Engineer: A phenylalanine on a strand, beside a helix rich in acidic residues, marks this site on prefoldin subunit 4 from a flowering plant. The binder is a nanobody.

The target sequence is MQQGGGSESEVTWEDQQNINKFSRLNNRFHELEDEIRTAKETNDNLEDASNELILSDDDVIRFQIGEVFAHIPKEEVEGRLEQMKEENVEHLKKLEEEKDSIVAQMAELKKILYGKFKDSINLEDD

The starting nanobody is QVQLVESGGGLVQAGGSLRLSCAASGRTDSIRIMGWFRQAPGKEREFVAAIRLLLGITYYADSVKGRFTISRDNAKNTVYLQMNSLKPEDTAVYYCAAREYRGTGVGSRSEYDYWGQGTQVTVSS

Here is the predicted structure of the unmutated complex.
């Protein structure tokens, strides 16, 4: 029996679930690429701020956090910046781990879907 | 490719307040630091305040500390200068400036890549 429209020919519910999961993973992968880029930029900014702080003559630094301002001793700002660097490095590590997990899951789904559908499906991102 | 537009200048009595705004447009994703400079008649353009856009760390000239506050709204690509307790000595053209370099020299006007047209602030006695 011949079917028209989309990939309905011989597509099971399980196949559709695998295709949907691949799509969700691919979307999350691209979101992660953006988040990783942002986290790396944050590291650069923290380093730049730390360098500028070393050159500052001020004993107290004014710091905007959302809509709130704080007046913080220079030494405490230095400590806070170092803590933010450590937290951001840990955040980046978690993002990279999630990315690696997603890549592995997508690779497994590619094996299943290419194995069943061969040339009738394209899962390559480009 | 970045355009800066200041607003909020005007005439105000000594002791009064004004809030300046600077909206950035164009390729703003490369901007890392924005700030305010001012130029009084017969004087060179001098640093007033700056803010690092990602982290919100602020810097001020000694002459304005405690009276002026720089802030930002990254969603609007806009920075503000809240000027309180204004003095006749604050009379100047206020210029918004922006730079892509994220490093040191926040108060050095030569490090800023883009400049607005300026807005006049006049403080009467």
């Amino acid at each position: 029996m011949q079917q028209g429209g989309g990939s309905e020919s011989e597509v099971t519910w399980e196949d559709q679930q695998n295709i949907n999961k691949f799509s969700r993973l691919n979307n999350r992968f691209h979101e992660l690429e953006d988040e990783i880029r942002t986290a790396k930029e944050t590291n650069d900014n923290l380093e730049d701020a730390s360098n500028e702080l070393i050159l500052s003559d001020d004993d107290v630094i004014r710091f905007q956090i959302g809509e709130v301002f704080a007046h913080i001793p220079k030494e405490e700002v230095e400590g806070r910046l170092e803590q933010m660097k450590e937290e951001n490095v840990e955040h980046l590590k978690k993002l990279e781990e999630e990315k690696d997990s997603i890549v592995a899951q997508m690779a497994e789904l590619k094996k299943i879907l290419y194995g069943k559908f061969k040339d009738s499906i394209n899962l390559e991102d480009d | 490719q970045v355009q800066l537009v200041e607003s909020g200048g005007g005439l105000v009595q000594a002791g009064g307040s004004l809030r300046l705004s600077c909206a950035a447009s164009g390729r703003t994703d490369s901007i890392r630091i924005m700030g305010w400079f001012r130029q009084a008649p017969g004087k060179e353009r001098e640093f007033v305040a700056a803010i690092r856009l990602l982290l919100g760390i602020t810097y001020y000239a000694d002459s304005v500390k405690g009276r002026f506050t720089i802030s930002r709204d990254n969603a609007k690509n806009t920075v503000y200068l809240q000027m309180n307790s204004l003095k006749p000595e604050d009379t100047a053209v206020y210029y918004c400036a922006a730079r892509e370099y994220r490093g040191t020299g926040v108060g050095s006007r030569s490090e800023y890549d883009y400049w607005g047209q300026g807005t006049q602030v006049t403080v009467s006695s």

Numbering runs sequentially along each chain, without an antibody scheme. How do the two meet?

Analyst: The structures are models, so every effect on binding is a prediction rather than a measurement. The nanobody's CDR2 loop pairs backbone to backbone with the target strand at Arg62 and Gln64, either side of that phenylalanine, Phe63. CDR3 lies along the target helix carrying Asp44, Asp48 and Glu52.

Engineer: The first round changes threonine 58 to isoleucine in the nanobody's CDR2. What happens?

Analyst: The mutation is expected to help, and this variant becomes the working design. Ile58 gives up threonine's side-chain hydrogen bond to the backbone of target Arg62, but keeps the backbone pairing and now rests against target Arg62, Gln64 and Phe69. The added nonpolar contact probably outweighs the lost bond. Binder Arg52 also trades its contact with target Ala49 for a salt bridge to Glu52.

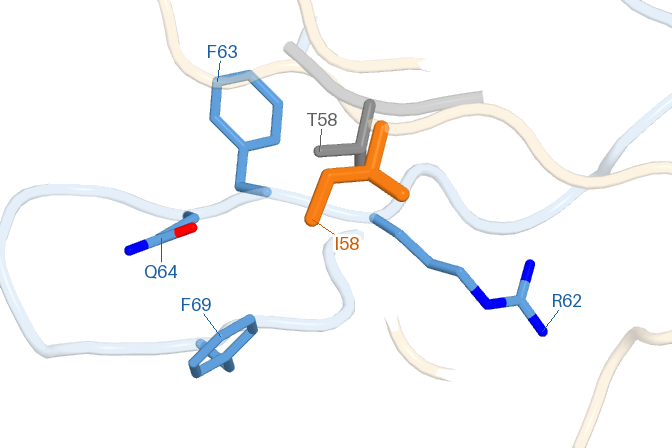
Threonine 58 to isoleucine, with the old side chain gray, the new one orange, and target Arg62, Phe63, Gln64 and Phe69 blue. Here and below, any dashes link polar atoms that lie close in one sampled model; the text goes by what most predictions agree on, which may be fewer bonds.

Engineer: What about leucine 54 to phenylalanine, in the same loop?

Analyst: It outperforms the working design in silico and is carried forward. Leucine touches Thr42 and Asn45 on the target helix, and the ring reaches Leu46 as well, suggesting that a broader hydrophobic side chain covers this patch better. Meanwhile binder Leu55 loses contact with target Leu46, and binder Thr104 picks up the target's own Leu55.

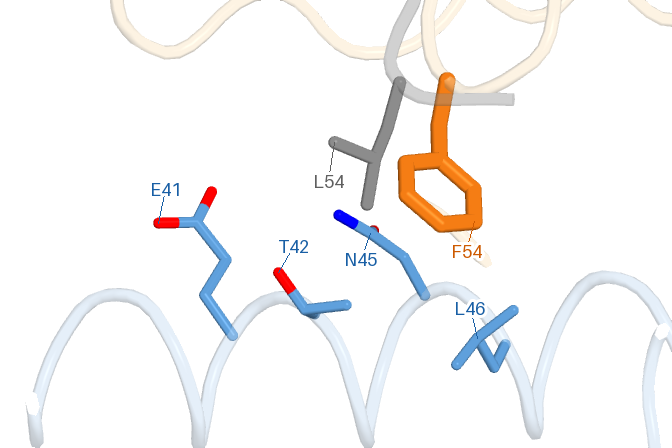
Leucine 54 to phenylalanine, beside target Glu41, Thr42, Asn45 and Leu46.

Engineer: And taking that phenylalanine 54 to glycine?

Analyst: That is expected to hurt badly, so Phe54 stays. The nanobody can no longer be placed reliably on the target. Glycine has no side chain to cover target Thr42, Asn45 and Leu46, and it may also loosen the loop.

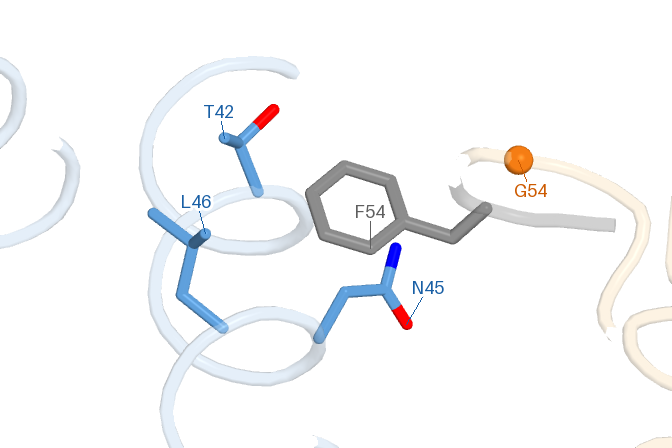
Phenylalanine 54 to glycine, overlaid on the earlier design's pose, with target Thr42, Asn45 and Leu46.

Engineer: Next door in CDR2, how does leucine 55 to aspartate fare?

Analyst: It underperforms severely in silico. In the working design, binder Leu55 leans on target Met84, whereas the variant has no trustworthy binding arrangement. A likely reason is the cost of pulling a charged group out of water into nonpolar surroundings.

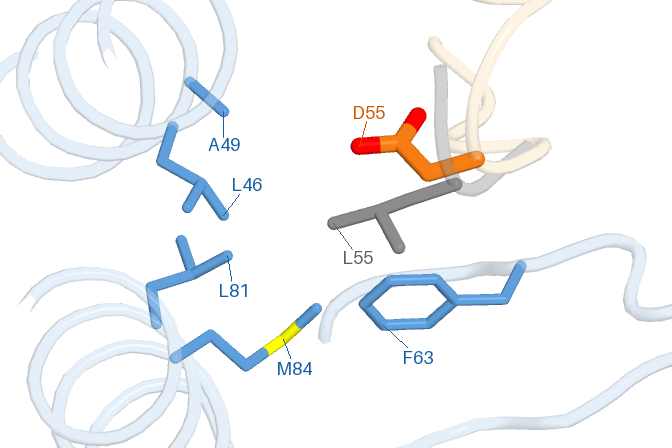
Leucine 55 to aspartate, overlaid on the earlier pose, with target Leu46, Ala49, Phe63, Leu81 and Met84.

Engineer: What does tyrosine 59 to histidine do, at the end of CDR2?

Analyst: The prediction is essentially unchanged, so tyrosine remains. Either ring lies against target Glu52, which gains packing from binder Arg52 and loses it from binder Val106. A smaller ring seems adequate here.

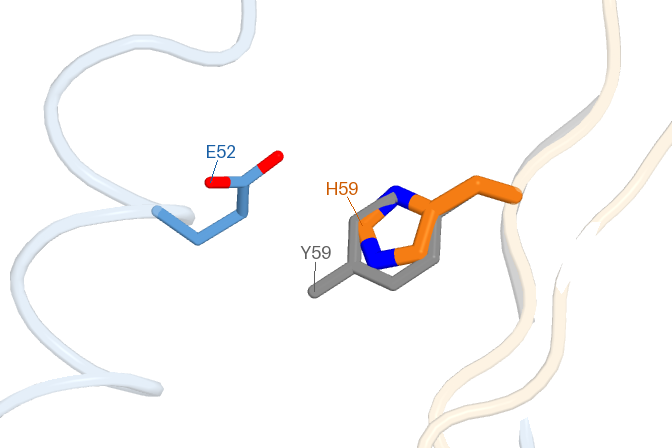
Tyrosine 59 to histidine, next to target Glu52.

Engineer: Over in CDR3, what comes of threonine 104 to arginine?

Analyst: It performs about the same in silico and is not kept. Threonine touches target Asn51, Glu52 and Leu55, and arginine retains Glu52 and Leu55. A positive charge looks attractive beside an acidic helix, but no new salt bridge appears.

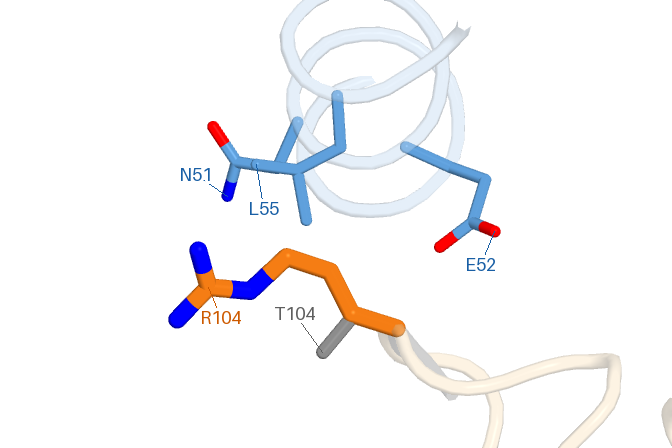
Threonine 104 to arginine, with target Asn51, Glu52 and Leu55.

Engineer: And valine 106 to alanine, also in CDR3?

Analyst: No real change is expected, and valine stays. Valine sits against target Glu52, while alanine only grazes it, so this side-chain contact probably contributes little.

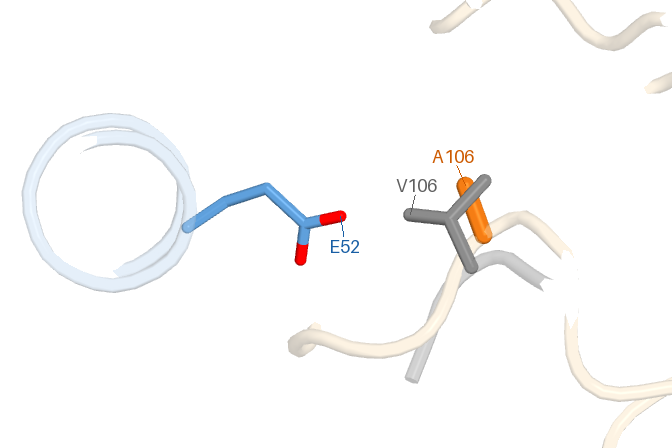
Valine 106 to alanine, near target Glu52.

Engineer: Back in CDR2, how does isoleucine 57 to threonine turn out?

Analyst: It is expected to hurt greatly. Ile57 presses against target Phe63, and with threonine the model finds no convincing placement for the nanobody. Both side chains are branched and suit a strand, so the likely trouble is threonine's smaller size and its hydroxyl facing a hydrophobic ring.

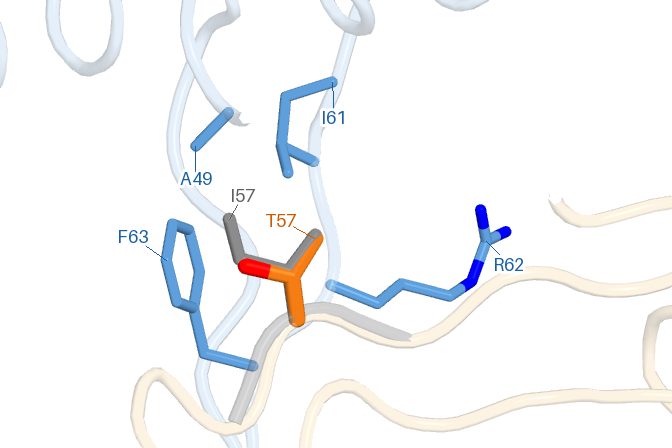
Isoleucine 57 to threonine, overlaid on the earlier pose, with target Ala49, Ile61, Arg62 and Phe63.

Engineer: This round takes arginine 102 to asparagine in CDR3. What is the result?

Analyst: In silico it underperforms by a wide margin. Arg102 lies along target Asp44, Asn45 and Asp48, with a salt bridge to Asp44 and a hydrogen bond to Asn45. Asparagine keeps only the hydrogen bond. Binder Thr104 also loses target Asn51, and binder Gly105 loses its backbone hydrogen bond to target Glu52. Arginine's reach and charge appear to hold CDR3 against the acidic helix.

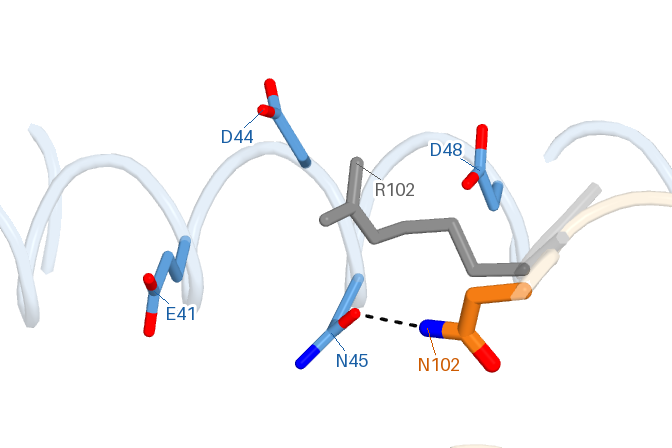
Arginine 102 to asparagine, with target Glu41, Asp44, Asn45 and Asp48.

Engineer: What about leucine 55 to tryptophan in the nanobody?

Analyst: That mutation is expected to hurt. Tryptophan keeps leucine's contact with target Met84 and adds Asn45 and Leu46. However, binder Phe54 loses target Leu46, and target Glu52 loses both its hydrogen bond from binder Gly105 and its packing with Val106. The bulky ring may win its contacts by displacing other parts of the interface.

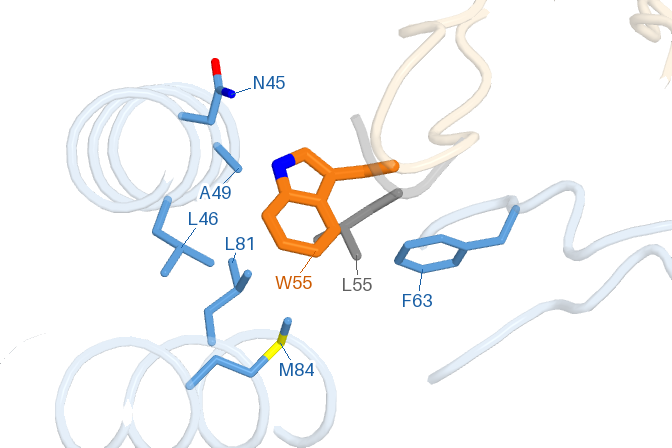
Leucine 55 to tryptophan, among target Asn45, Leu46, Ala49, Phe63, Leu81 and Met84.

Engineer: How does phenylalanine 54 to tyrosine compare, in CDR2?

Analyst: It underperforms the working design in silico. Phenylalanine touches target Thr42, Asn45 and Leu46, but tyrosine holds only Asn45. Its hydroxyl may be hard to accommodate, shifting the ring off the patch. Binder Asp62 also comes near target Asp58, bringing like charges together.

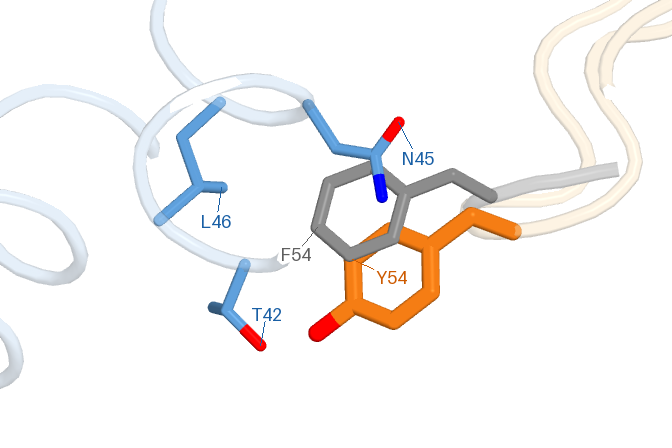
Phenylalanine 54 to tyrosine, beside target Thr42, Asn45 and Leu46.

Engineer: And the nanobody's leucine 55 to glycine?

Analyst: Glycine is expected to hurt severely. The side chain that meets target Met84 is gone, and no dependable complex emerges. Since no charge is introduced, lost hydrophobic packing or extra loop flexibility seems enough to do the damage.

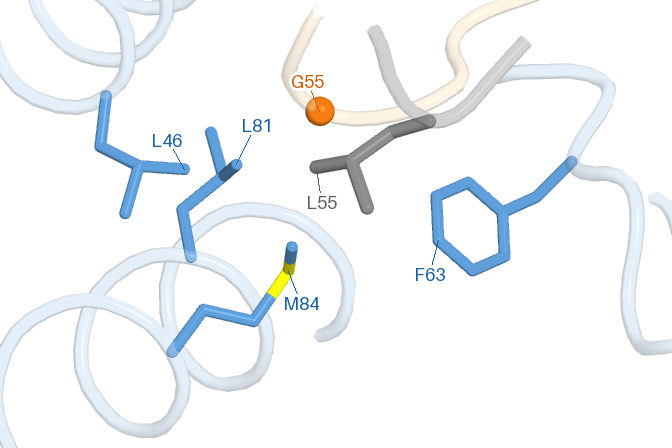
Leucine 55 to glycine, with target Leu46, Phe63, Leu81 and Met84.

Engineer: At the same position, what does leucine 55 to lysine give?

Analyst: It heavily underperforms in silico, leaving the nanobody's placement uncertain. Lysine's long carbon chain apparently cannot replace leucine against target Met84 when it ends in a charge. Taken with aspartate, glycine and tryptophan, this suggests a need for a medium-sized nonpolar side chain.

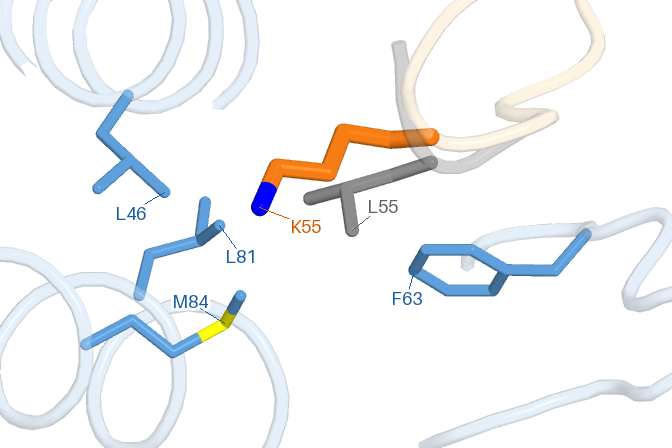
Leucine 55 to lysine, overlaid on the earlier pose, with target Leu46, Phe63, Leu81 and Met84.

Engineer: What happens with isoleucine 51 to serine, at the start of CDR2?

Analyst: It comes out about level in silico, so isoleucine is retained. Ile51 only brushes target Gln64, and serine makes no lasting contact. Binder Asp62 again approaches target Asp58, here without an evident net cost. Unlike Ile57, this isoleucine seems peripheral to the interface.

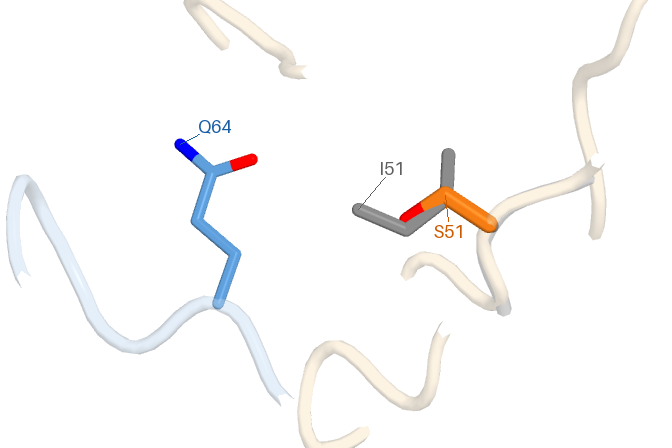
Isoleucine 51 to serine, near target Gln64.

Engineer: In CDR1, what about isoleucine 33 to alanine?

Analyst: It is expected to help, and it joins the working design. Neither side chain touches the target consistently, so direct contact does not explain the gain. Binder Arg32 swaps a salt bridge with target Glu41 for a hydrogen bond to Asn45, on which binder Arg102 no longer rests. Target Asp48 gains packing from binder Arg52 and a backbone hydrogen bond from Gly103. The smaller residue may let neighboring loops settle differently.

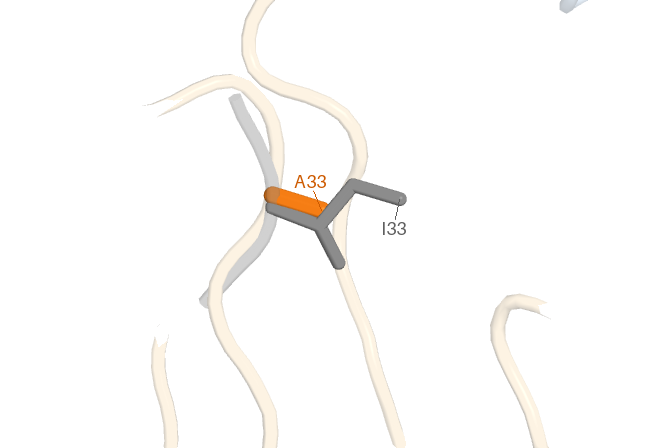
Isoleucine 33 to alanine, with no target residue close enough to be drawn.

Engineer: Which design is best overall?

Analyst: The one combining threonine 58 to isoleucine, leucine 54 to phenylalanine and isoleucine 33 to alanine. It far outperforms the starting nanobody in silico, although confidence in its predicted interface is moderate.

Its sequence is QVQLVESGGGLVQAGGSLRLSCAASGRTDSIRAMGWFRQAPGKEREFVAAIRLFLGIIYYADSVKGRFTISRDNAKNTVYLQMNSLKPEDTAVYYCAAREYRGTGVGSRSEYDYWGQGTQVTVSS

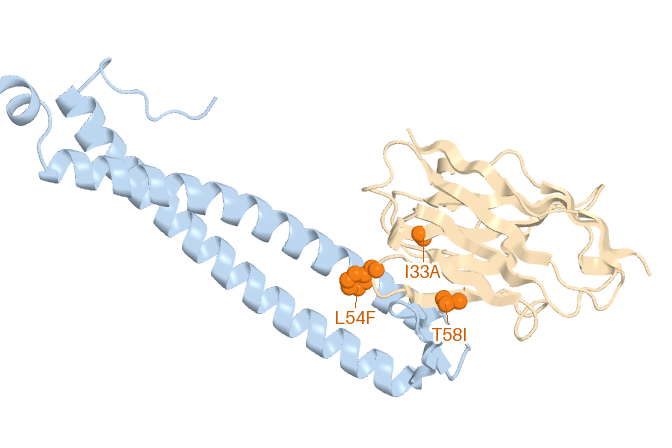
The whole final complex, with the target pale blue, the binder pale orange, and side chains that differ from the start as orange spheres.

Engineer: So what does this target want from a binder?

Analyst: The predictions favor a CDR2 that pairs with the target strand and presents hydrophobic side chains of suitable size. That means binder Phe54 against target Thr42, Asn45 and Leu46, binder Leu55 against target Met84, binder Ile57 against target Phe63, and binder Ile58 across the strand to target Phe69. In CDR3, they favor the long, positive Arg102, which in the final model forms salt bridges with target Asp44 and Asp48. Away from direct contact, they prefer alanine to isoleucine at binder position 33.

Binder positions 51, 59, 104 and 106 each tolerate the one substitution tried, without predicted gain. The changes to avoid, on these predictions, are glycine or tyrosine at 54, a charge, glycine or bulky tryptophan at 55, a smaller polar residue at 57, and a short neutral one at 102.